Minibinder variants against a phage head-tail adaptor

A tryptophan, set in a strand with several arginines nearby, is the most distinctive residue of this site. The target is a phage head-tail adaptor from Staphylococcaceae, or possibly one domain of it, and the binder is a helical miniprotein of 69 residues. Every structure here is computed, as is every verdict on whether binding rises, falls or holds, and nothing is measured.

Target sequence: MAYHFNSRIEIIKEVEGDDDFLPGGGGTVDKTIAKPWADVRTIKGSEYADLGTTVNEYPIRFIIRYREGIENAHFVKYGKRKYNIKSVTNDNGRNQTLTIFAISKFM

Starting binder sequence: HLVAKALRQIYDYLKQNPEDMQEYLRNPMALEPLKQFPGVEDLTQDQLDDLFAAVIDDNEAALEELMSQ

Folding the sequences together gives this model.
């Protein structure tokens, strides 16, 4: 089989927090868009050079079943990291799977 | 409610047919057997993902919460 959709990920967007709930918290809250099952593909060190990323960036790919509504402004929470989405690709244009390329800049 | 009935029926089906659950995790096109259940076309992918988590975790309380939404 080409895929292993065996990891749960959370796709979120940042939204403004409620006005009445700000005692020293941040100005944004994470709103869950989806919690899909994903095939998580980590990036090898040799691929870092090809991707042009810096040493302090942790790139990753998430492959999920096709859905609409995921944008580059969104984030993926997986494990202990929050990854910024850099691209969302409709694999071969067939509406079967999406590949989400994302980068975290530290824990 | 037709959606809640579909959620219950699919949960029970997948608990009784673990090979179909494993095929779902391996194959993006493995949803065809679920189309036998009335109301499945009204389920979102988000509901299906939550339902599959409930099946994997053997968590009937999560199923019931999902059915109540």
């Amino acid at each position: 089989m080409a895929y292993h959709f065996n990891s749960r990920i959370e796709i979120i967007k940042e939204v403004e927090g409620d006005d009445d709930f700000l005692p020293g918290g941040g100005g944004t809250v994470d709103k869950t868009i989806a919690k899909p099952w994903a095939d998580v593909r980590t990036i090898k060190g040799s691929e870092y050079a090809d991707l042009g990323t810096t040493v302090n960036e942790y790139p990753i790919r998430f492959i999920i079943r096709y859905r609409e509504g995921i944008e580059n402004a969104h984030f993926v929470k997986y494990g202990k990291r929050k990854y910024n989405i850099k691209s969302v690709t409709n694999d071969n244009g067939r509406n079967q799977t999406l590949t989400i390329f994302a980068i975290s800049k530290f824990m | 409610h037709l959606v809640a009935k579909a959620l219950r029926q699919i949960y029970d089906y997948l608990k009784q047919n673990p090979e179909d659950m494993q095929e779902y995790l391996r194959n993006p096109m493995a949803l065809e057997p679920l189309k036998q259940f009335p109301g499945v076309e009204d389920l979102t992918q988000d509901q299906l993902d939550d339902l599959f988590a409930a099946v994997i975790d053997d968590n009937e309380a999560a199923l019931e919460e999902l059915m109540s939404q």

The tryptophan is target W37. At the start, two stretches of the binder meet the target. In binder helix 2 and the loop after it, Y24, N27 and P28 hydrogen-bond to target R65, L25 pairs backbone to backbone with target F5, P28 rests against target Y3, F5 and T97, and M29 leans on target Q96. In binder helix 4, D49 and I56 lie against W37, while D46 and D50 form salt bridges with target R67 and R8, respectively.

Each mutant is built on the working design, the best so far, and compared with it. Swaps are always in the binder. Y3, H4, F5, N6, R8, P36, W37, R65, Y66, R67, Q96 and T97 always belong to the target.

The first mutant, L25M with V40A and I56K, is predicted to be favorable for binding. M25 keeps the backbone hydrogen bond to F5 and also reaches W37, plausibly because an unbranched, flexible methionine extends farther than leucine. K56 lies against W37 as isoleucine did, and lysine's long carbon chain suits an aromatic face. Loop position 40 has no lasting contact with the target as either residue. The credit cannot be divided among the three swaps, and all enter the working design.

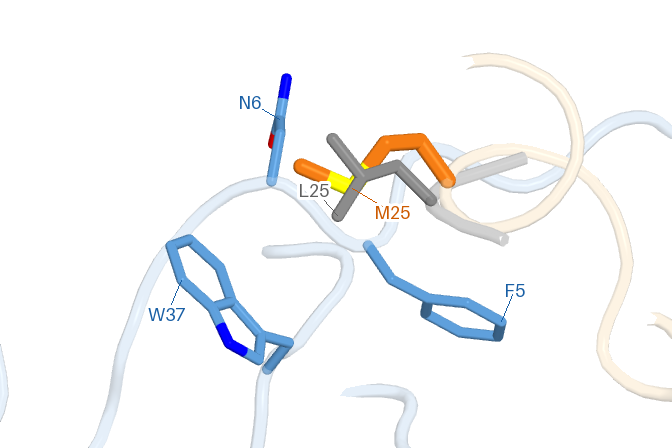
L25M beside target F5, N6 and W37, with the old side chain in gray, the new one in orange and the target's residues in blue. Each close-up shows one of several predicted models, with close polar atoms joined by dashes; the text goes by what most predictions agree on, which may be fewer bonds.

D49E with A53V is a predicted loss for binding. Before the swaps, both helix 4 residues sit against W37, and the backbone of D49 hydrogen-bonds to it. The mutant cannot be placed reliably on the target, so there are no new contacts to read. Both side chains grow, and crowding at the tryptophan is one possible cause. Neither swap is kept.

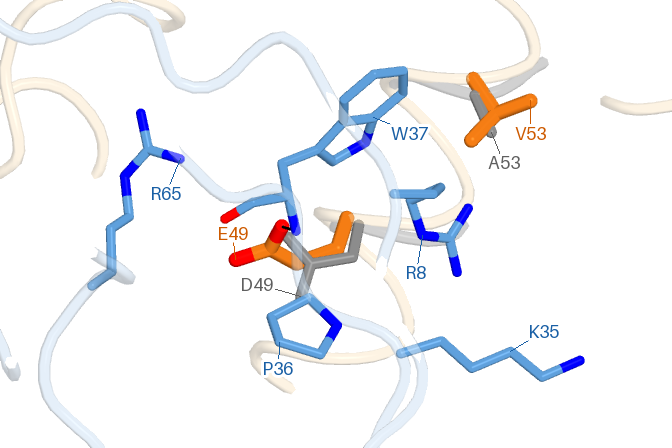
D49E and A53V, with target R8, K35, P36, W37 and R65.

Flag on D49Y: the prediction is a possible no-op for affinity. Tyrosine keeps the backbone hydrogen bond and the contact with W37, and spreads onto P36. Elsewhere, binder Q45 picks up hydrogen bonds to R67 and the backbone of Y66. Position 49 can therefore hold a large ring, though the new contacts may only offset the loss of an acid on a basic surface. The working design keeps D49.

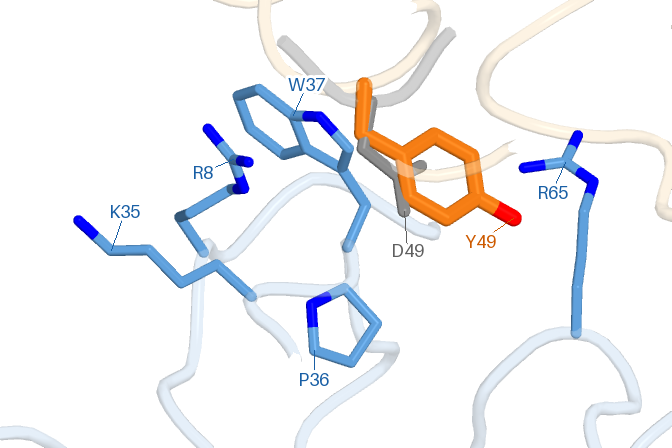
D49Y, with target R8, K35, P36, W37 and R65.

As a variant of the working design, M29N is expected to bind the target about equally well. Methionine's nonpolar contact with Q96 gives way to a hydrogen bond from the asparagine amide, and binder P28 now touches Q96 too. This loop position seems to have little preference between the two kinds of contact. M29 stays.

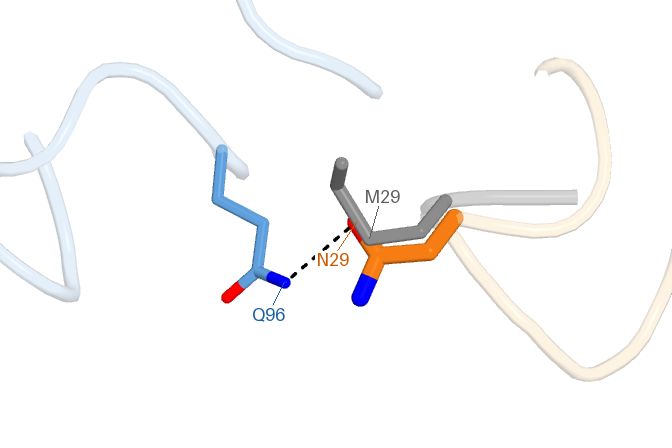
M29N next to target Q96.

M25Q with L31Y is predicted to be strongly unfavorable for binding. M25 had been holding F5 and W37, while loop residue L31 only grazed R65. The mutant yields no trustworthy bound arrangement. A polar amide may be a poor fit between two aromatic residues, or the tyrosine may disturb the loop, and the pairing leaves that open. Both swaps are dropped.

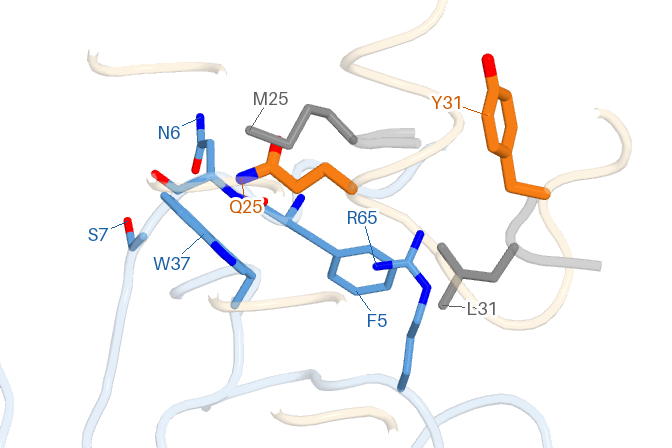
M25Q and L31Y, laid onto the earlier design's pose, with target F5, N6, S7, W37 and R65.

A30P is a computed gain for binding. Alanine only brushes R65, and proline makes no persistent contact at all, so the contacts do not explain the result. Proline restricts the backbone, and it may help hold the loop in a shape that presents its neighbors to the target. P30 joins the working design.

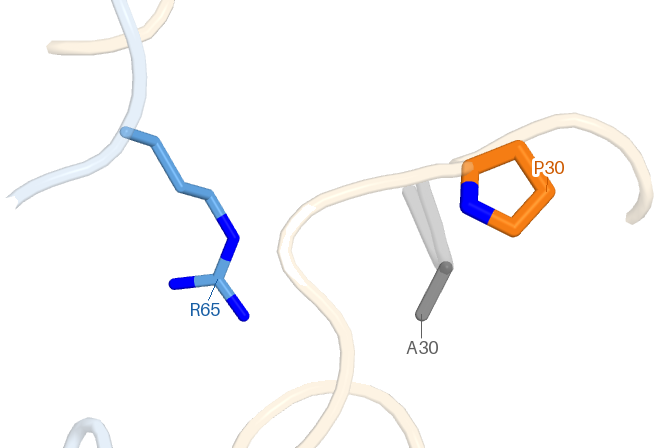
A30P near target R65.

Flag on N27V with Q45N: a possible affinity gain is predicted. Loop position 27 hydrogen-bonds to R65 through its backbone, so valine preserves that bond. In helix 4, N45 lies against R65 as glutamine did and adds a hydrogen bond to the backbone of Y66. Binder D49 also gains a salt bridge with R65. The amide, now one carbon shorter, may seat the helix so that the aspartate can reach the arginine, though this mutant alone cannot separate the two swaps. Both are carried forward.

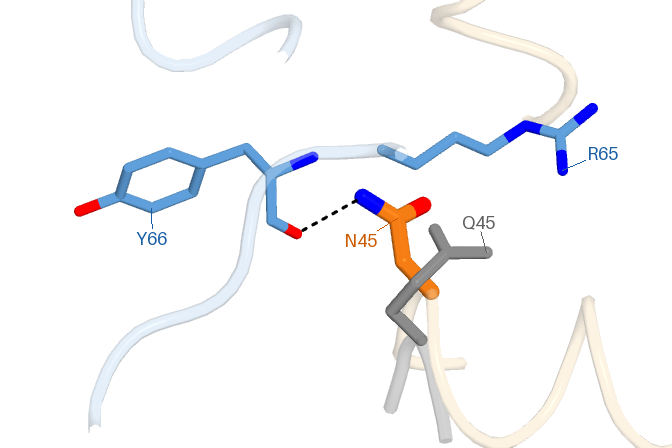
Q45N, with target R65 and Y66.

The mutant carrying M25L, V27N and N45Q is modelled as a weaker binder than the working design. All three positions return to their starting residues. L25 still contacts F5 and W37, N27 keeps the backbone bond to R65, and binder F52 gains a contact with W37. Q45, however, loses the hydrogen bond to Y66, and the D49–R65 salt bridge goes too. The visible damage centers on position 45. The working design is unchanged.

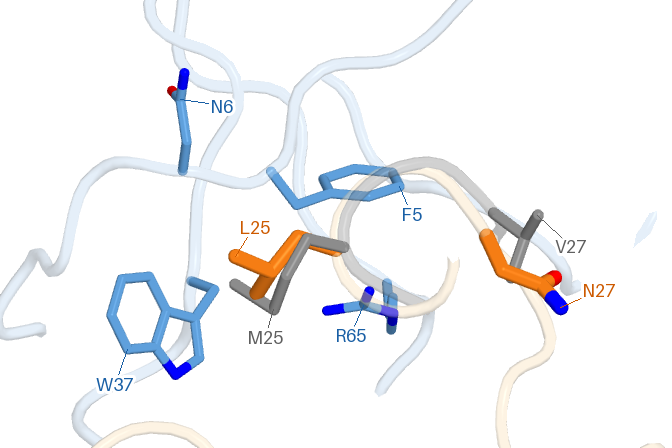
M25L and V27N, with target F5, N6, W37 and R65.

P28Y is predicted to be highly unfavorable for binding. In the working design this loop proline rests against Y3, and tyrosine reaches Y3, Q96 and T97. The wider contact does not account for the loss. Proline's compact ring and constrained backbone probably matter more here than extra surface does. P28 is retained.

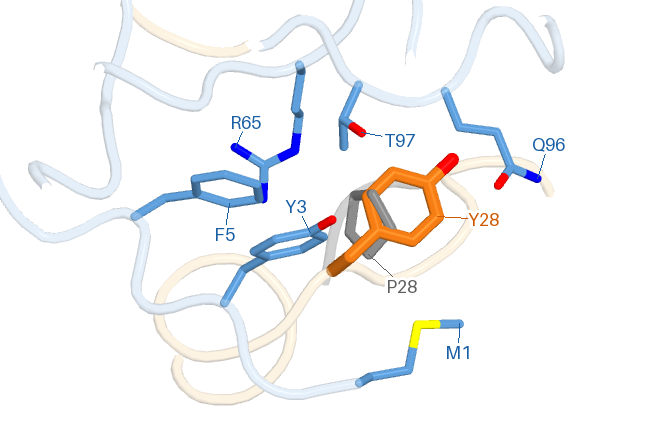
P28Y, with target M1, Y3, F5, R65, Q96 and T97.

M29I with D49E and A53R is a large predicted loss for binding. The original residues supply the contact with Q96, the salt bridge with R65 and close contacts with P36 and W37. With the swaps, no dependable complex emerges. An arginine at 53 would bring bulk and positive charge near R8, and a glutamate at 49 would shift the carboxylate that meets R65. Either could hurt, and none of the three swaps is kept.

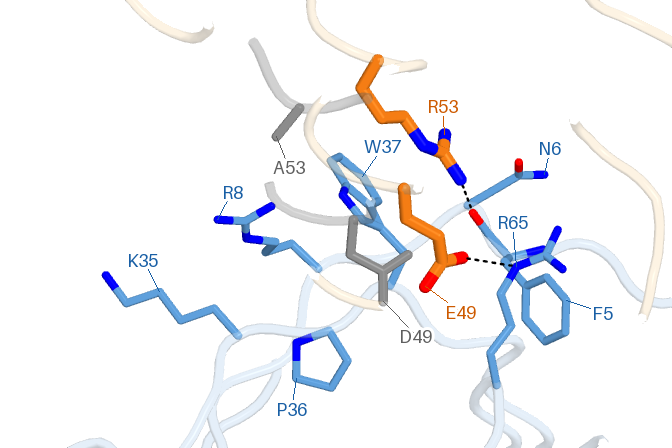
D49E and A53R, with target F5, N6, R8, K35, P36, W37 and R65.

Flag on R26S with V27S and A53Y: the calculation points to a large affinity loss. Position 26, in helix 2, only skims the target as arginine or serine, and S27 keeps the backbone bond to R65. Y53 touches R8 as well as W37, so lost contacts are not the explanation. Every mutant that enlarges A53 has fared worse, which suggests limited room beside the tryptophan, although each carried other swaps. This one is set aside.

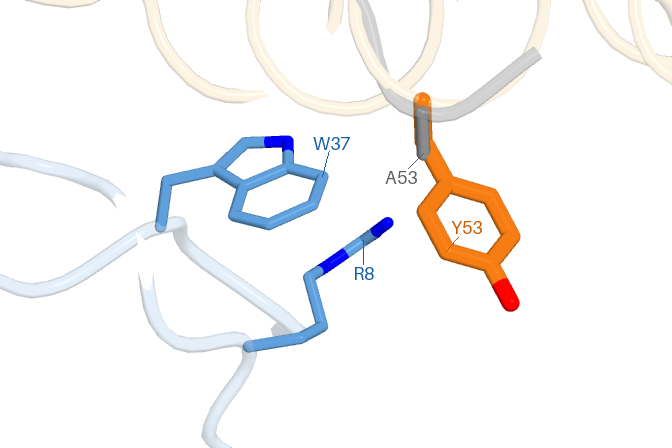
A53Y, with target R8 and W37.

As a variant of the working design, Y24F with R26A is expected to be a much weaker binder. Y24 hydrogen-bonds to R65 through its backbone, whereas F24 is left at the fringe of that arginine. A26 makes a backbone bond to R65 instead, replacing the old arginine's faint contacts with Y3, H4 and F5. The handover suggests that the end of helix 2 shifts against the target, but whether the missing hydroxyl or the missing arginine is responsible is unresolved. Y24 and R26 stay.

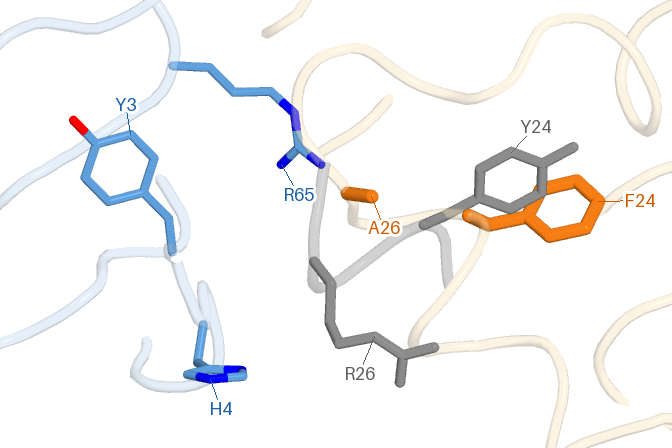
Y24F and R26A, with target Y3, H4 and R65.

V27N with M29A and N45Q is computed to be strongly unfavorable for binding. N27 holds the backbone bond to R65, while A29 gives up the contact with Q96. Q45 loses the bond to Y66 and is only marginally in touch with R65. The D49–R65 salt bridge and the contact of binder A53 with W37 also vanish, as if helix 4 had loosened. The mutant is not adopted.

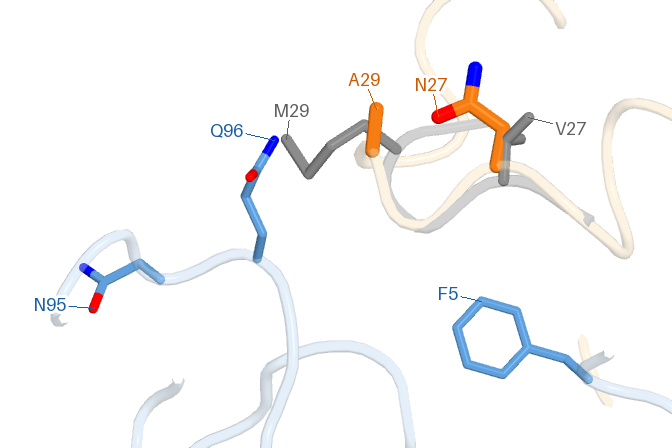
V27N and M29A, with target F5, N95 and Q96.

D46T with D49Y and K56N is a major predicted loss for binding. These helix 4 swaps remove the acids that pair with R67 and R65 and shorten the side chain lying along W37. No convincing placement on the target is found. D49Y was tolerated alone, but that was before D49 had its salt bridge, so it cannot be cleared here. Removing two negative charges from a face that meets arginines is a plausible cause. All three are discarded.

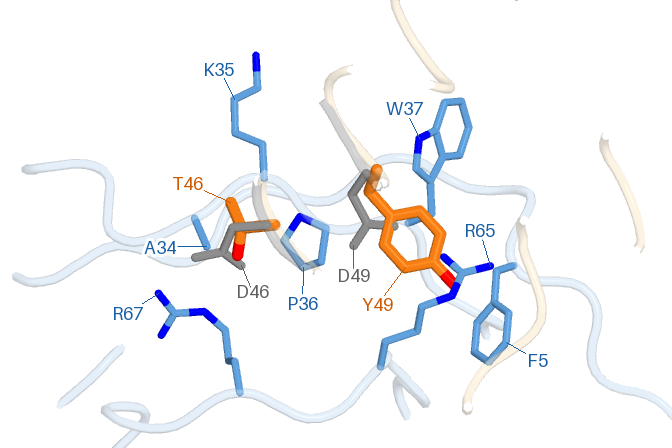
D46T and D49Y, laid onto the earlier design's pose, with target F5, A34, K35, P36, W37, R65 and R67.

Flag on M25L with N45Q: a steep drop in affinity is predicted. L25 keeps the backbone bond to F5 but no longer reaches W37. Q45 stays against R65 without bonding to Y66, and the D49 salt bridge is lost again. The earlier mutant with these same swaps plus V27N fell less far, which hints that asparagine serves better than valine at 27. M25 and N45 remain.

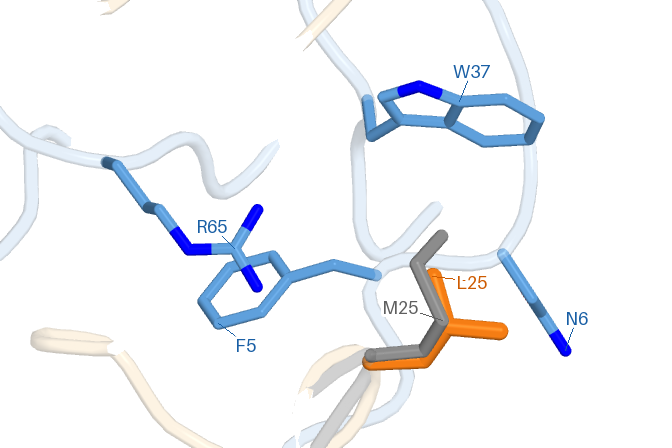
M25L, with target F5, N6, W37 and R65.

N45E on its own is modelled as a far weaker binder than the working design. Glutamate loses both the contact with R65 and the bond to Y66, ending up only just within reach of Y66 and R67, and D49 again parts from R65. Nearby arginines might seem to invite an acid, but glutamate is as long as glutamine and has no side-chain hydrogen bond donor. The position appears to need a short amide, and N45 is kept.

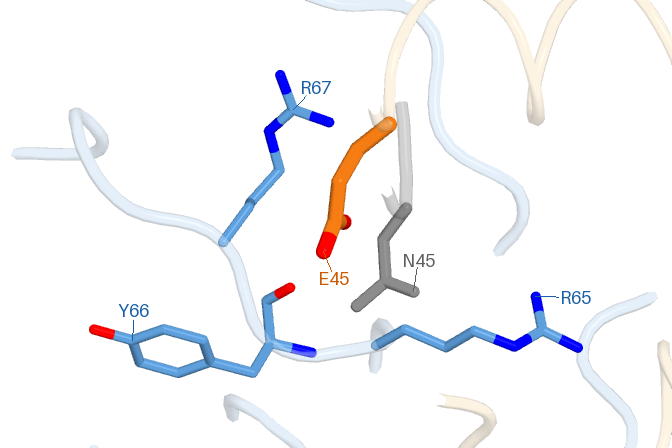
N45E, with target R65, Y66 and R67.

V27N with M29A is predicted to be favorable for binding. N27 keeps the backbone bond to R65, A29 lets go of Q96, and binder Y24 now settles against R65. That closer fit may explain the gain, though it cannot be assigned to one swap. The same pair did far worse when N45Q came with it, which isolates N45Q as the cause of that loss. Both swaps enter the working design.

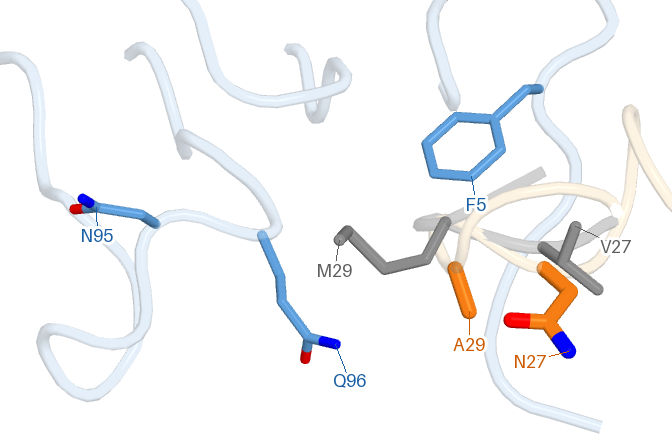
V27N and M29A, with target F5, N95 and Q96.

This last mutant is the best design overall. It is predicted to bind far better than the start, and its interface is modelled with confidence. It carries L25M, M29A, A30P, V40A, Q45N and I56K, with position 27 back at its original asparagine.

Final binder sequence: HLVAKALRQIYDYLKQNPEDMQEYMRNPAPLEPLKQFPGAEDLTNDQLDDLFAAVKDDNEAALEELMSQ

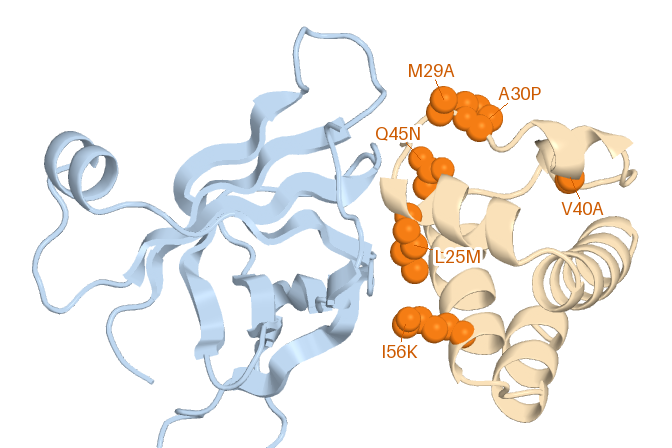
The whole final complex, with the target in pale blue, the binder in pale orange and the side chains that differ from the start as orange spheres.

The predictions favor a binder that surrounds both R65 and W37. At R65, they favor backbone hydrogen bonds from binder Y24 and N27, the Y24 ring alongside, and above all asparagine at 45, which bonds to the Y66 backbone and goes with a salt bridge from D49. Around W37, the best design uses a flexible methionine at 25 that also meets F5, a small alanine at 53 and a long lysine at 56, although these were only varied together with other swaps. Aspartates at 46 and 50 answer R67 and R8. In the loop, proline is favored at 28, against Y3, F5 and T97, and at 30, while position 29 need not touch Q96.

The clearest things to avoid, by these predictions, are glutamine or glutamate at 45 and tyrosine at 28. With less certainty, they also argue against bulk at 53, glutamate at 49, a polar residue at 25, changing Y24 and R26 together, and stripping the acids from helix 4.